# Design review: a minibinder against a Bacillota HotDog ACOT-type protein

The starting design is an 84-residue minibinder that lays two helices against its target, a HotDog ACOT-type domain-containing protein from Bacillota. All structures and outcomes here are model predictions, not laboratory measurements.

Target sequence: MQHWTKIPGLSQEDMETFFQNALLPGSELKHHGVIPQMDPVFVTCDFVKGTIDMAYHAQEWELNPENIMHGGIISTALDTSMGLLAHYYTHLSAPTVVTVTMNVTFLKPVLAGDIFHIQCQLDSLGRTLVTVKAEVRLERDDILAGIATATFMAVNE

Starting design: SDEELEEILEELAELELLFIEKQSALQKRFAEEQEKAEENGDGDPDEVEESFRKESKSLNKDYIRKRAEIREKLEEAKKKKKKS

The two are predicted to dock like this:
Amino acid sequence: MQHWTKIPGLSQEDMETFFQNALLPGSELKHHGVIPQMDPVFVTCDFVKGTIDMAYHAQEWELNPENIMHGGIISTALDTSMGLLAHYYTHLSAPTVVTVTMNVTFLKPVLAGDIFHIQCQLDSLGRTLVTVKAEVRLERDDILAGIATATFMAVNE
Amino acid sequence: SDEELEEILEELAELELLFIEKQSALQKRFAEEQEKAEENGDGDPDEVEESFRKESKSLNKDYIRKRAEIREKLEEAKKKKKKS
Repeated sequence: MQHWTKIPGLSQEDMETFFQNALLPGSELKHHGVIPQMDPVFVTCDFVKGTIDMAYHAQEWELNPENIMHGGIISTALDTSMGLLAHYYTHLSAPTVVTVTMNVTFLKPVLAGDIFHIQCQLDSLGRTLVTVKAEVRLERDDILAGIATATFMAVNE
Repeated sequence: SDEELEEILEELAELELLFIEKQSALQKRFAEEQEKAEENGDGDPDEVEESFRKESKSLNKDYIRKRAEIREKLEEAKKKKKKS
């Protein structure tokens, strides 16, 4: 049993509600900035395993001149998704997380119109530092299009 | 046309409202079923939770797929208007 399963106040039910409400249309995360433009959808999560699956639709404005999704935009989706997972496990003790490092490896292109999934896995949870890893998977054929790792810092102010 | 864009935007808004309603109803039903399982010993709380997770995942995946279809129609309609 992973140690994060014993954090008081957290559970699978709490996690489901947390992410579903955060990512519904009209939620606060979708009022301003880049997140509403990318418009992520919560798919599923696993509290015990420490996972979240978030889906994105590759939109016209996100493409480079070769009609392939910009790596920077995929990286922004990765940062958002991994950060939300880290935030969930720390939000009762710290109001926010900030990205310290993120490494992304692009393996296959994400094409116009693709639905892609960012599947995140909590790697370690310390008092201040949280490490997360993720995969980018295309819905049409479940091809692995990218991998990432990140470290976040839980901050109190 | 402007009328075509408005109809597509209305379609998207209707999808969003329906999705919110379905998720709200599912969460309410799950909360009731979970309380019965824990309070009365009727059913297995872990099985209720797994069933809820599967249904919620299915609703979310259906939503992203339908939303993507509508957004593709919206992009096509914008290209037609831009060319005229």

The binder's first helix follows a target helix carrying E13 and Q20 and covers the target's loop residues L24 and P25. Its second helix crosses the target's strands at V41, V43, H57 and I115, and forms salt bridges with the target's D39, D46 and E139. Mutated positions always refer to the binder.

## Design 1

Mutating R to N at position 65 and R to G at position 67 is predicted to diminish binding sharply. These second-helix arginines form salt bridges with target E139 and D39, respectively, and without them the model cannot place the binder reliably. Lost charge pairing and glycine's tendency to loosen helices may both contribute.

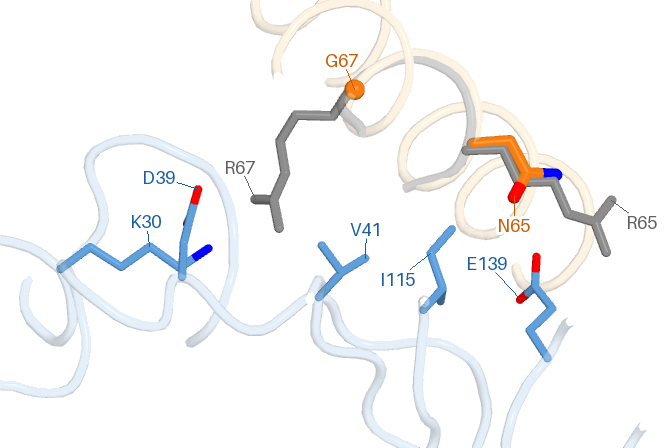
R to N at position 65 and R to G at position 67, overlaid on the starting pose, with old side chains gray, new ones orange, and target residues including D39 and E139 blue. In every panel, a dashed line is a polar contact in that particular model; only those that persist from model to model count as bonds in the text.

## Design 2

With F to Y at position 19, the design scores far below the running best. The first-helix phenylalanine rests against target L24 and P25, whereas the tyrosine variant has no dependable pose. An added hydroxyl may be costly to bury on this nonpolar patch.

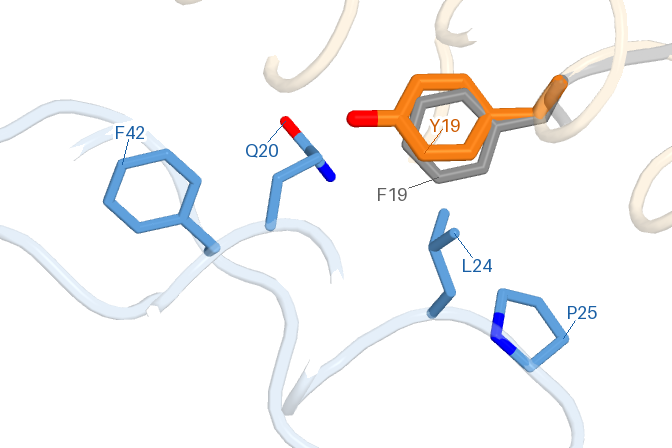
F to Y at position 19, overlaid on the starting pose near target L24 and P25.

## Design 3

Q to M at position 23, with R to Y at position 67, makes the design much less likely to bind, by the model. The original residues hydrogen-bond to target Q20 and pair with target D39, respectively. No convincing complex emerges, and the two mutations' effects cannot be separated.

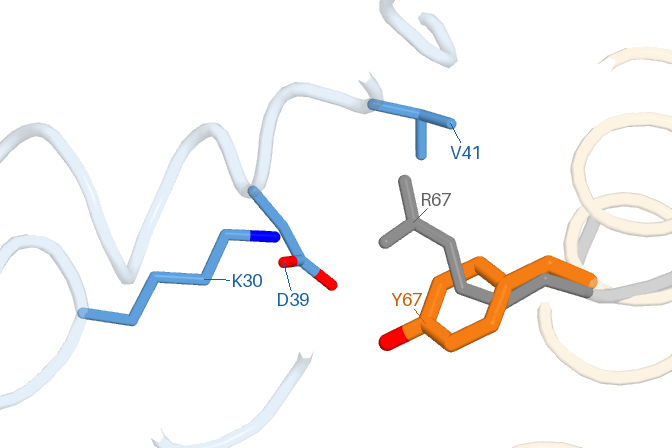
R to Y at position 67, overlaid on the starting pose near target K30, D39 and V41.

## Design 4

The design carrying F to L at position 30 and N to M at position 60 is expected to be a far weaker binder. Originally, binder F30 lies against target E13, while binder N60 hydrogen-bonds to target Q20 and the backbone of F42 and V43. Methionine cannot reproduce that network, which may be why the variant's placement is uncertain, though the smaller leucine could also matter.

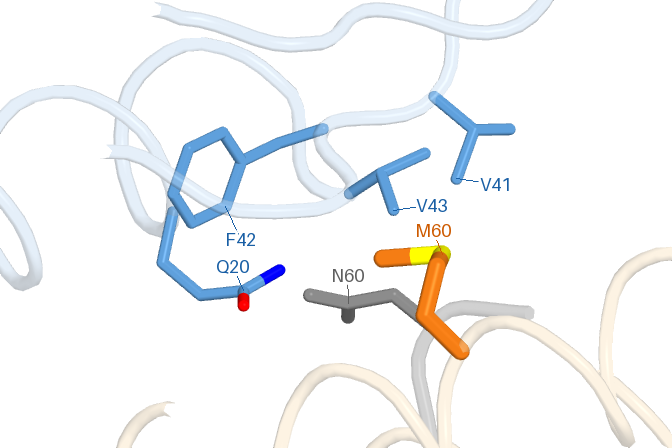
N to M at position 60, overlaid on the starting pose near target Q20, F42 and V43.

## Design 5

Pairing Q to M at position 23 with R to L at position 67 scores far below the running best. The polar partners of target Q20 and D39 are again removed, and no clear binding mode remains. Since design 3 shares the methionine, position 67 cannot take the blame alone.

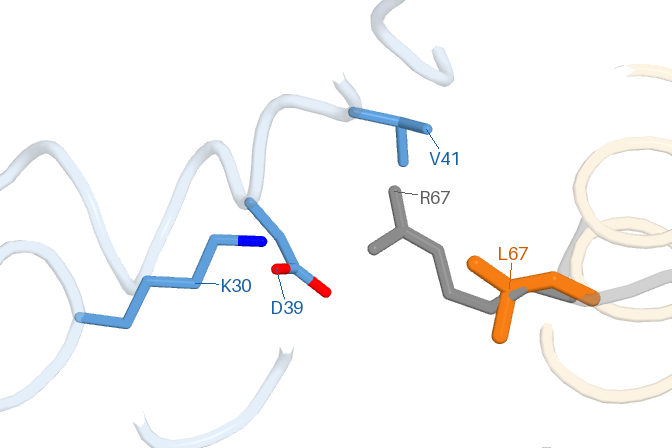
R to L at position 67, overlaid on the starting pose near target K30, D39 and V41.

## Design 6

E to K at position 16 is predicted to diminish binding greatly. The first-helix glutamate touches target P25, and the lysine variant lacks a reliable pose. That one contact does not explain why reversing the charge costs so much.

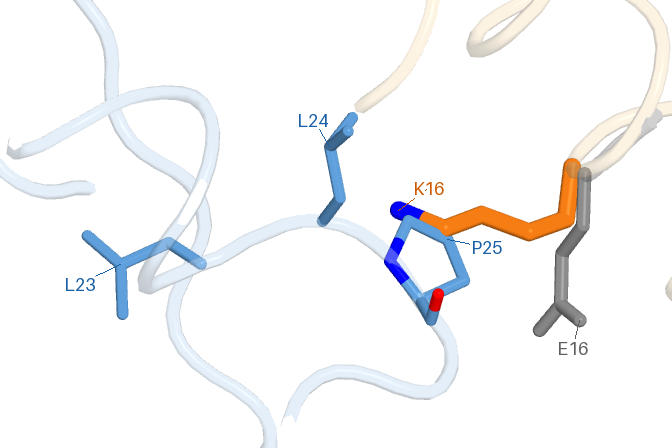
E to K at position 16, overlaid on the starting pose near target L23, L24 and P25.

## Design 7

Together, R to L at position 53 and E to D at position 72 are expected to give a much weaker binder. Binder R53 hydrogen-bonds to target Q12 and pairs with D46, while binder E72 hydrogen-bonds to target H57. The variant does not dock convincingly, perhaps because leucine can make neither of the arginine's polar contacts.

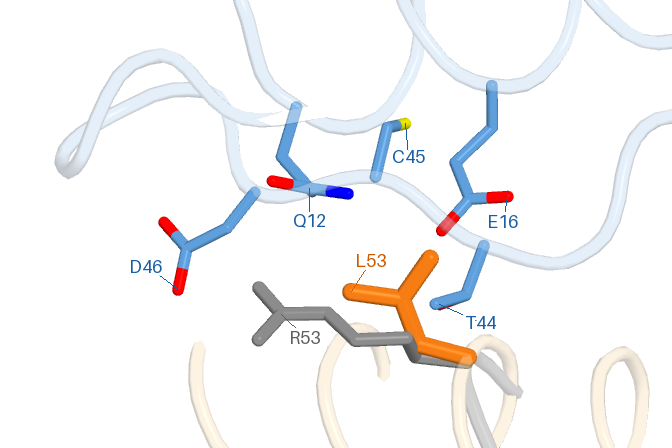
R to L at position 53, overlaid on the starting pose near target Q12, E16 and D46.

## Design 8

After E to Q at position 72 and K to E at position 79, the design is far less likely to bind, by the model. Binder E72 originally engages target H57, and binder K79 grazes target E60. A glutamate at 79 might repel that acid, but the new pose is too uncertain to tell.

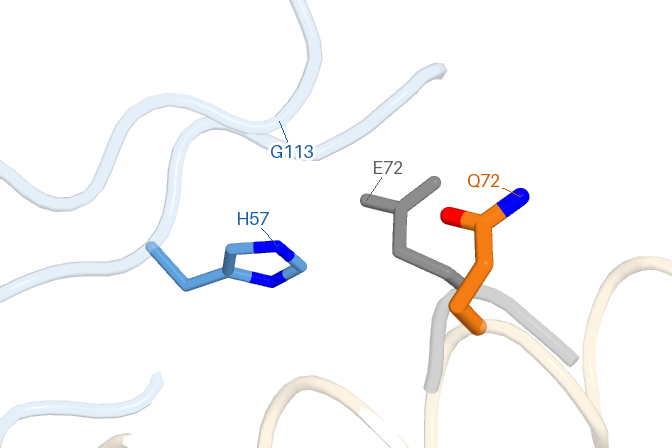
E to Q at position 72, with target H57 and G113.

## Design 9

R to L at position 65 scores far below the running best. Leucine cannot keep the salt bridge to target E139, and the model finds no trustworthy placement. As in design 1, the result suggests that this charge pair helps anchor the starting design.

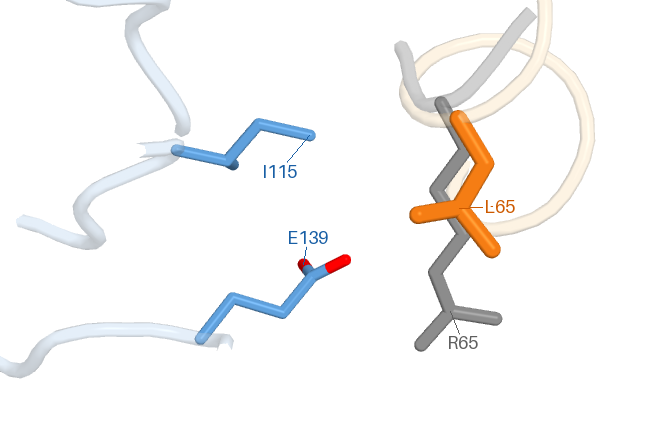
R to L at position 65, overlaid on the starting pose near target I115 and E139.

## Design 10

S to A at position 24, with K to L at position 61, is predicted to boost binding greatly. Position 24 makes no lasting target contact with either residue. At 61, leucine sits against target V43 as lysine does, and binder R65 gains contact with target I115.

Leucine plausibly suits the nonpolar valine better than a charged side chain, while alanine may steady the first helix; neither is tested alone. Both mutations carry forward in the new running best.

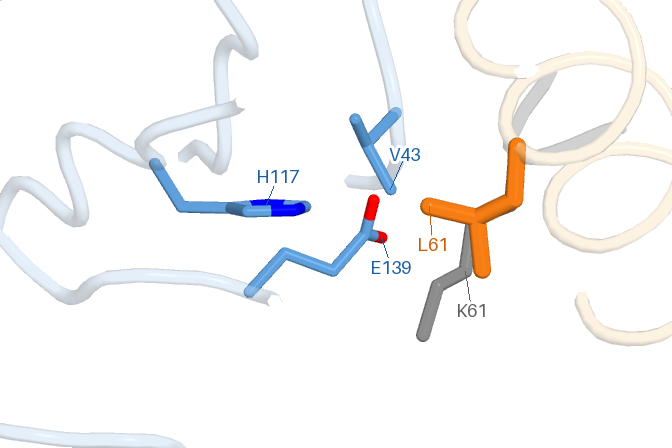
K to L at position 61, with target V43, H117 and E139.

## Design 11

K to V at position 79 scores about level with the running best and is not kept. The lysine's glancing contact with target E60 disappears, so it probably contributes little.

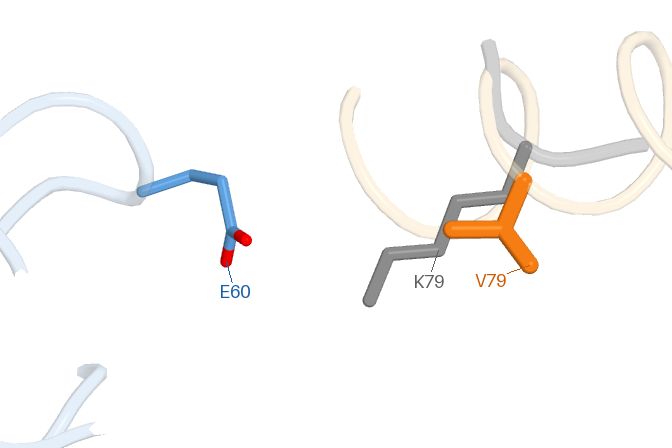
K to V at position 79, with target E60.

## Design 12

Combining R to F at position 67 with E to R at position 72 is expected to make a weaker binder. Phenylalanine lies against target D39 and H57 but gives up the salt bridge and backbone hydrogen bond to D39. The new arginine loses hold of target H57, and binder R71 also loses its bridge to target D39. A new bridge from binder K79 to target E60 apparently does not compensate.

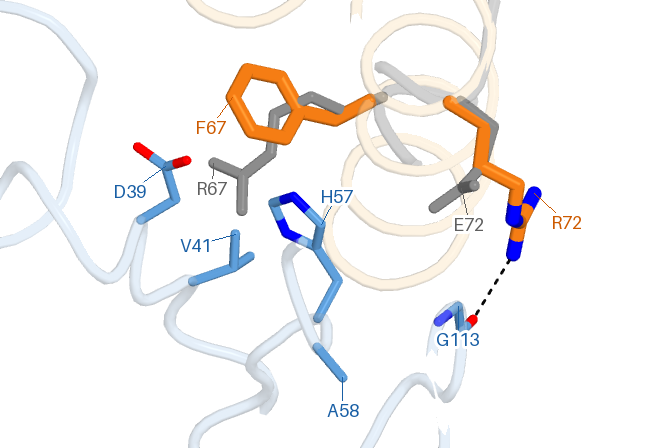
R to F at position 67 and E to R at position 72, with target D39, V41 and H57.

## Design 13

With Q to V at position 23, the design scores above the running best. Valine gives up the hydrogen bond to target Q20 but still touches that residue and now reaches target L24, plausibly extending the nonpolar contact beside binder F19.

Elsewhere, binder Q27 and R53 gain hydrogen bonds to target N21 and Q12, respectively. Binder S56 loses one to target Q20, and binder R65 leaves target I115. The valine carries forward.

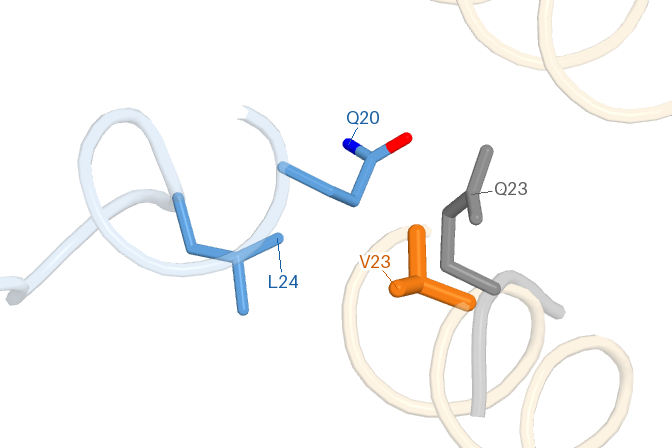
Q to V at position 23, with target Q20 and L24.

## Design 14

F to G at position 19, alongside R to M at position 67, is predicted to diminish binding severely. Glycine loses the ring's contacts with target L24 and P25 and may destabilize the helix. Methionine touches target D39 without pairing with its charge, and binder R71 no longer rests against target Q59. Either mutation could drive the decline.

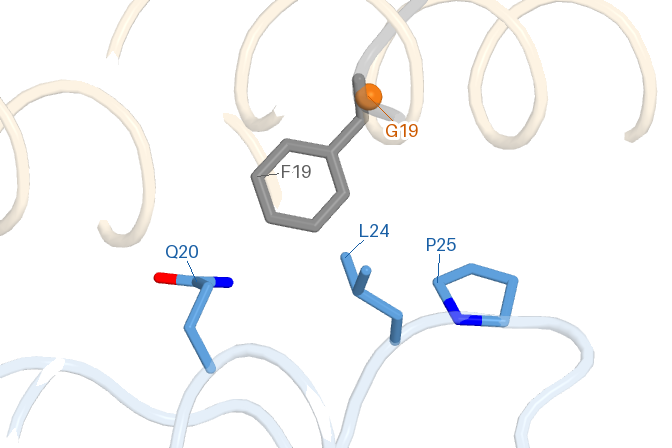
F to G at position 19, with target Q20, L24 and P25.

## Design 15

K to A at position 83 leaves the design about as likely to bind, by the model. Neither residue makes a persistent target contact from this end of the second helix, and the running best stands.

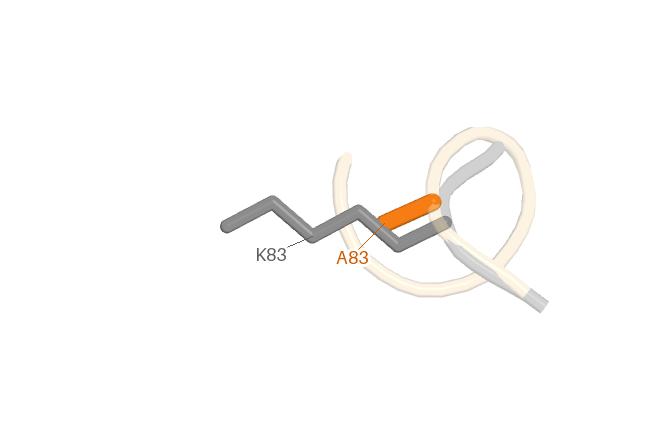
K to A at position 83, with no target residue near enough to draw.

## Design 16

E to R at position 49 plus E to D at position 72 is predicted to leave binding essentially unchanged. Position 49 trades contact with target Q12 for a salt bridge to target E13, and aspartate keeps the hydrogen bond to target H57.

Binder R67 engages target D39 more fully but nears the like-charged target K30. Binder R53, N60 and R71 lose packing against target Q12, V43 and H57, respectively. Gains and losses may cancel, and neither mutation is kept.

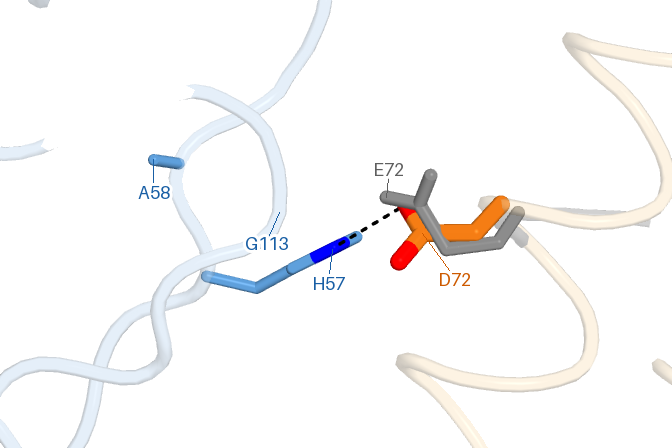
E to D at position 72, with target H57, A58 and G113.

## Design 17

Alone, E to D at position 72 scores about the same as the running best and is not adopted. The shorter acid loses packing against target H57 but retains the hydrogen bond, while binder K79 gains a salt bridge to target E60. This tolerance points toward position 53 as the problem in design 7, although the background there differs.

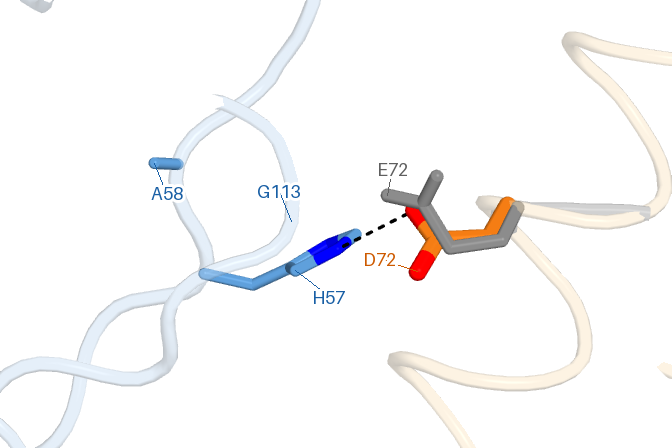
The single mutation E to D at position 72, with target H57, A58 and G113.

## The overall best and what the target wants

Design 13 is the overall best and is expected to be a far stronger binder than the start, with a confidently modelled interface. It carries Q to V at position 23, S to A at position 24 and K to L at position 61.

Final design: SDEELEEILEELAELELLFIEKVAALQKRFAEEQEKAEENGDGDPDEVEESFRKESKSLNLDYIRKRAEIREKLEEAKKKKKKS

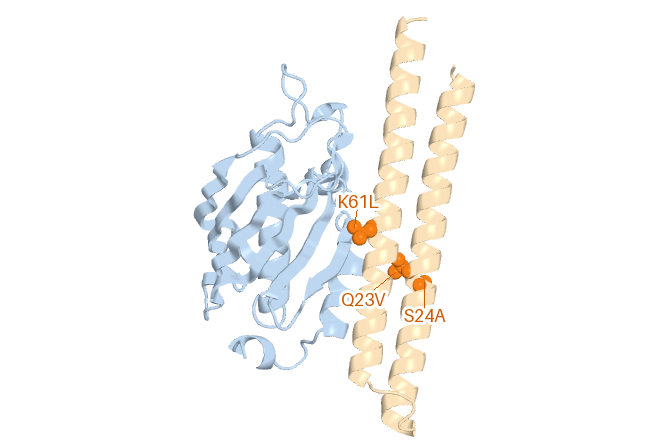
The final complex, with the target pale blue, the binder pale orange, and side chains that differ from the start as orange spheres.

The predictions favor nonpolar side chains on two patches: binder F19, I20 and V23 over the target's L24 and P25 loop, and binder L61, Y63 and I64 over the strand surface formed by target V41, V43 and I115. The evidence for L61 is shared with A24, and positions 20, 63 and 64 are supported only by modelled contacts.

Around these patches, the predictions favor arginines at binder positions 53, 65, 67 and 71, facing target E16, D46, E139 and D39. They also favor keeping binder N60 against the target backbone, glutamate at 16, and an acid of either length at 72 for target H57. Among the arginines, only R65 is tested alone.

Binder positions 79 and 83 tolerate valine and alanine, respectively. The changes to avoid, by the model, are adding a hydroxyl to or removing the ring at 19, reversing the charge at 16, and swapping the salt-bridging arginines for neutral residues.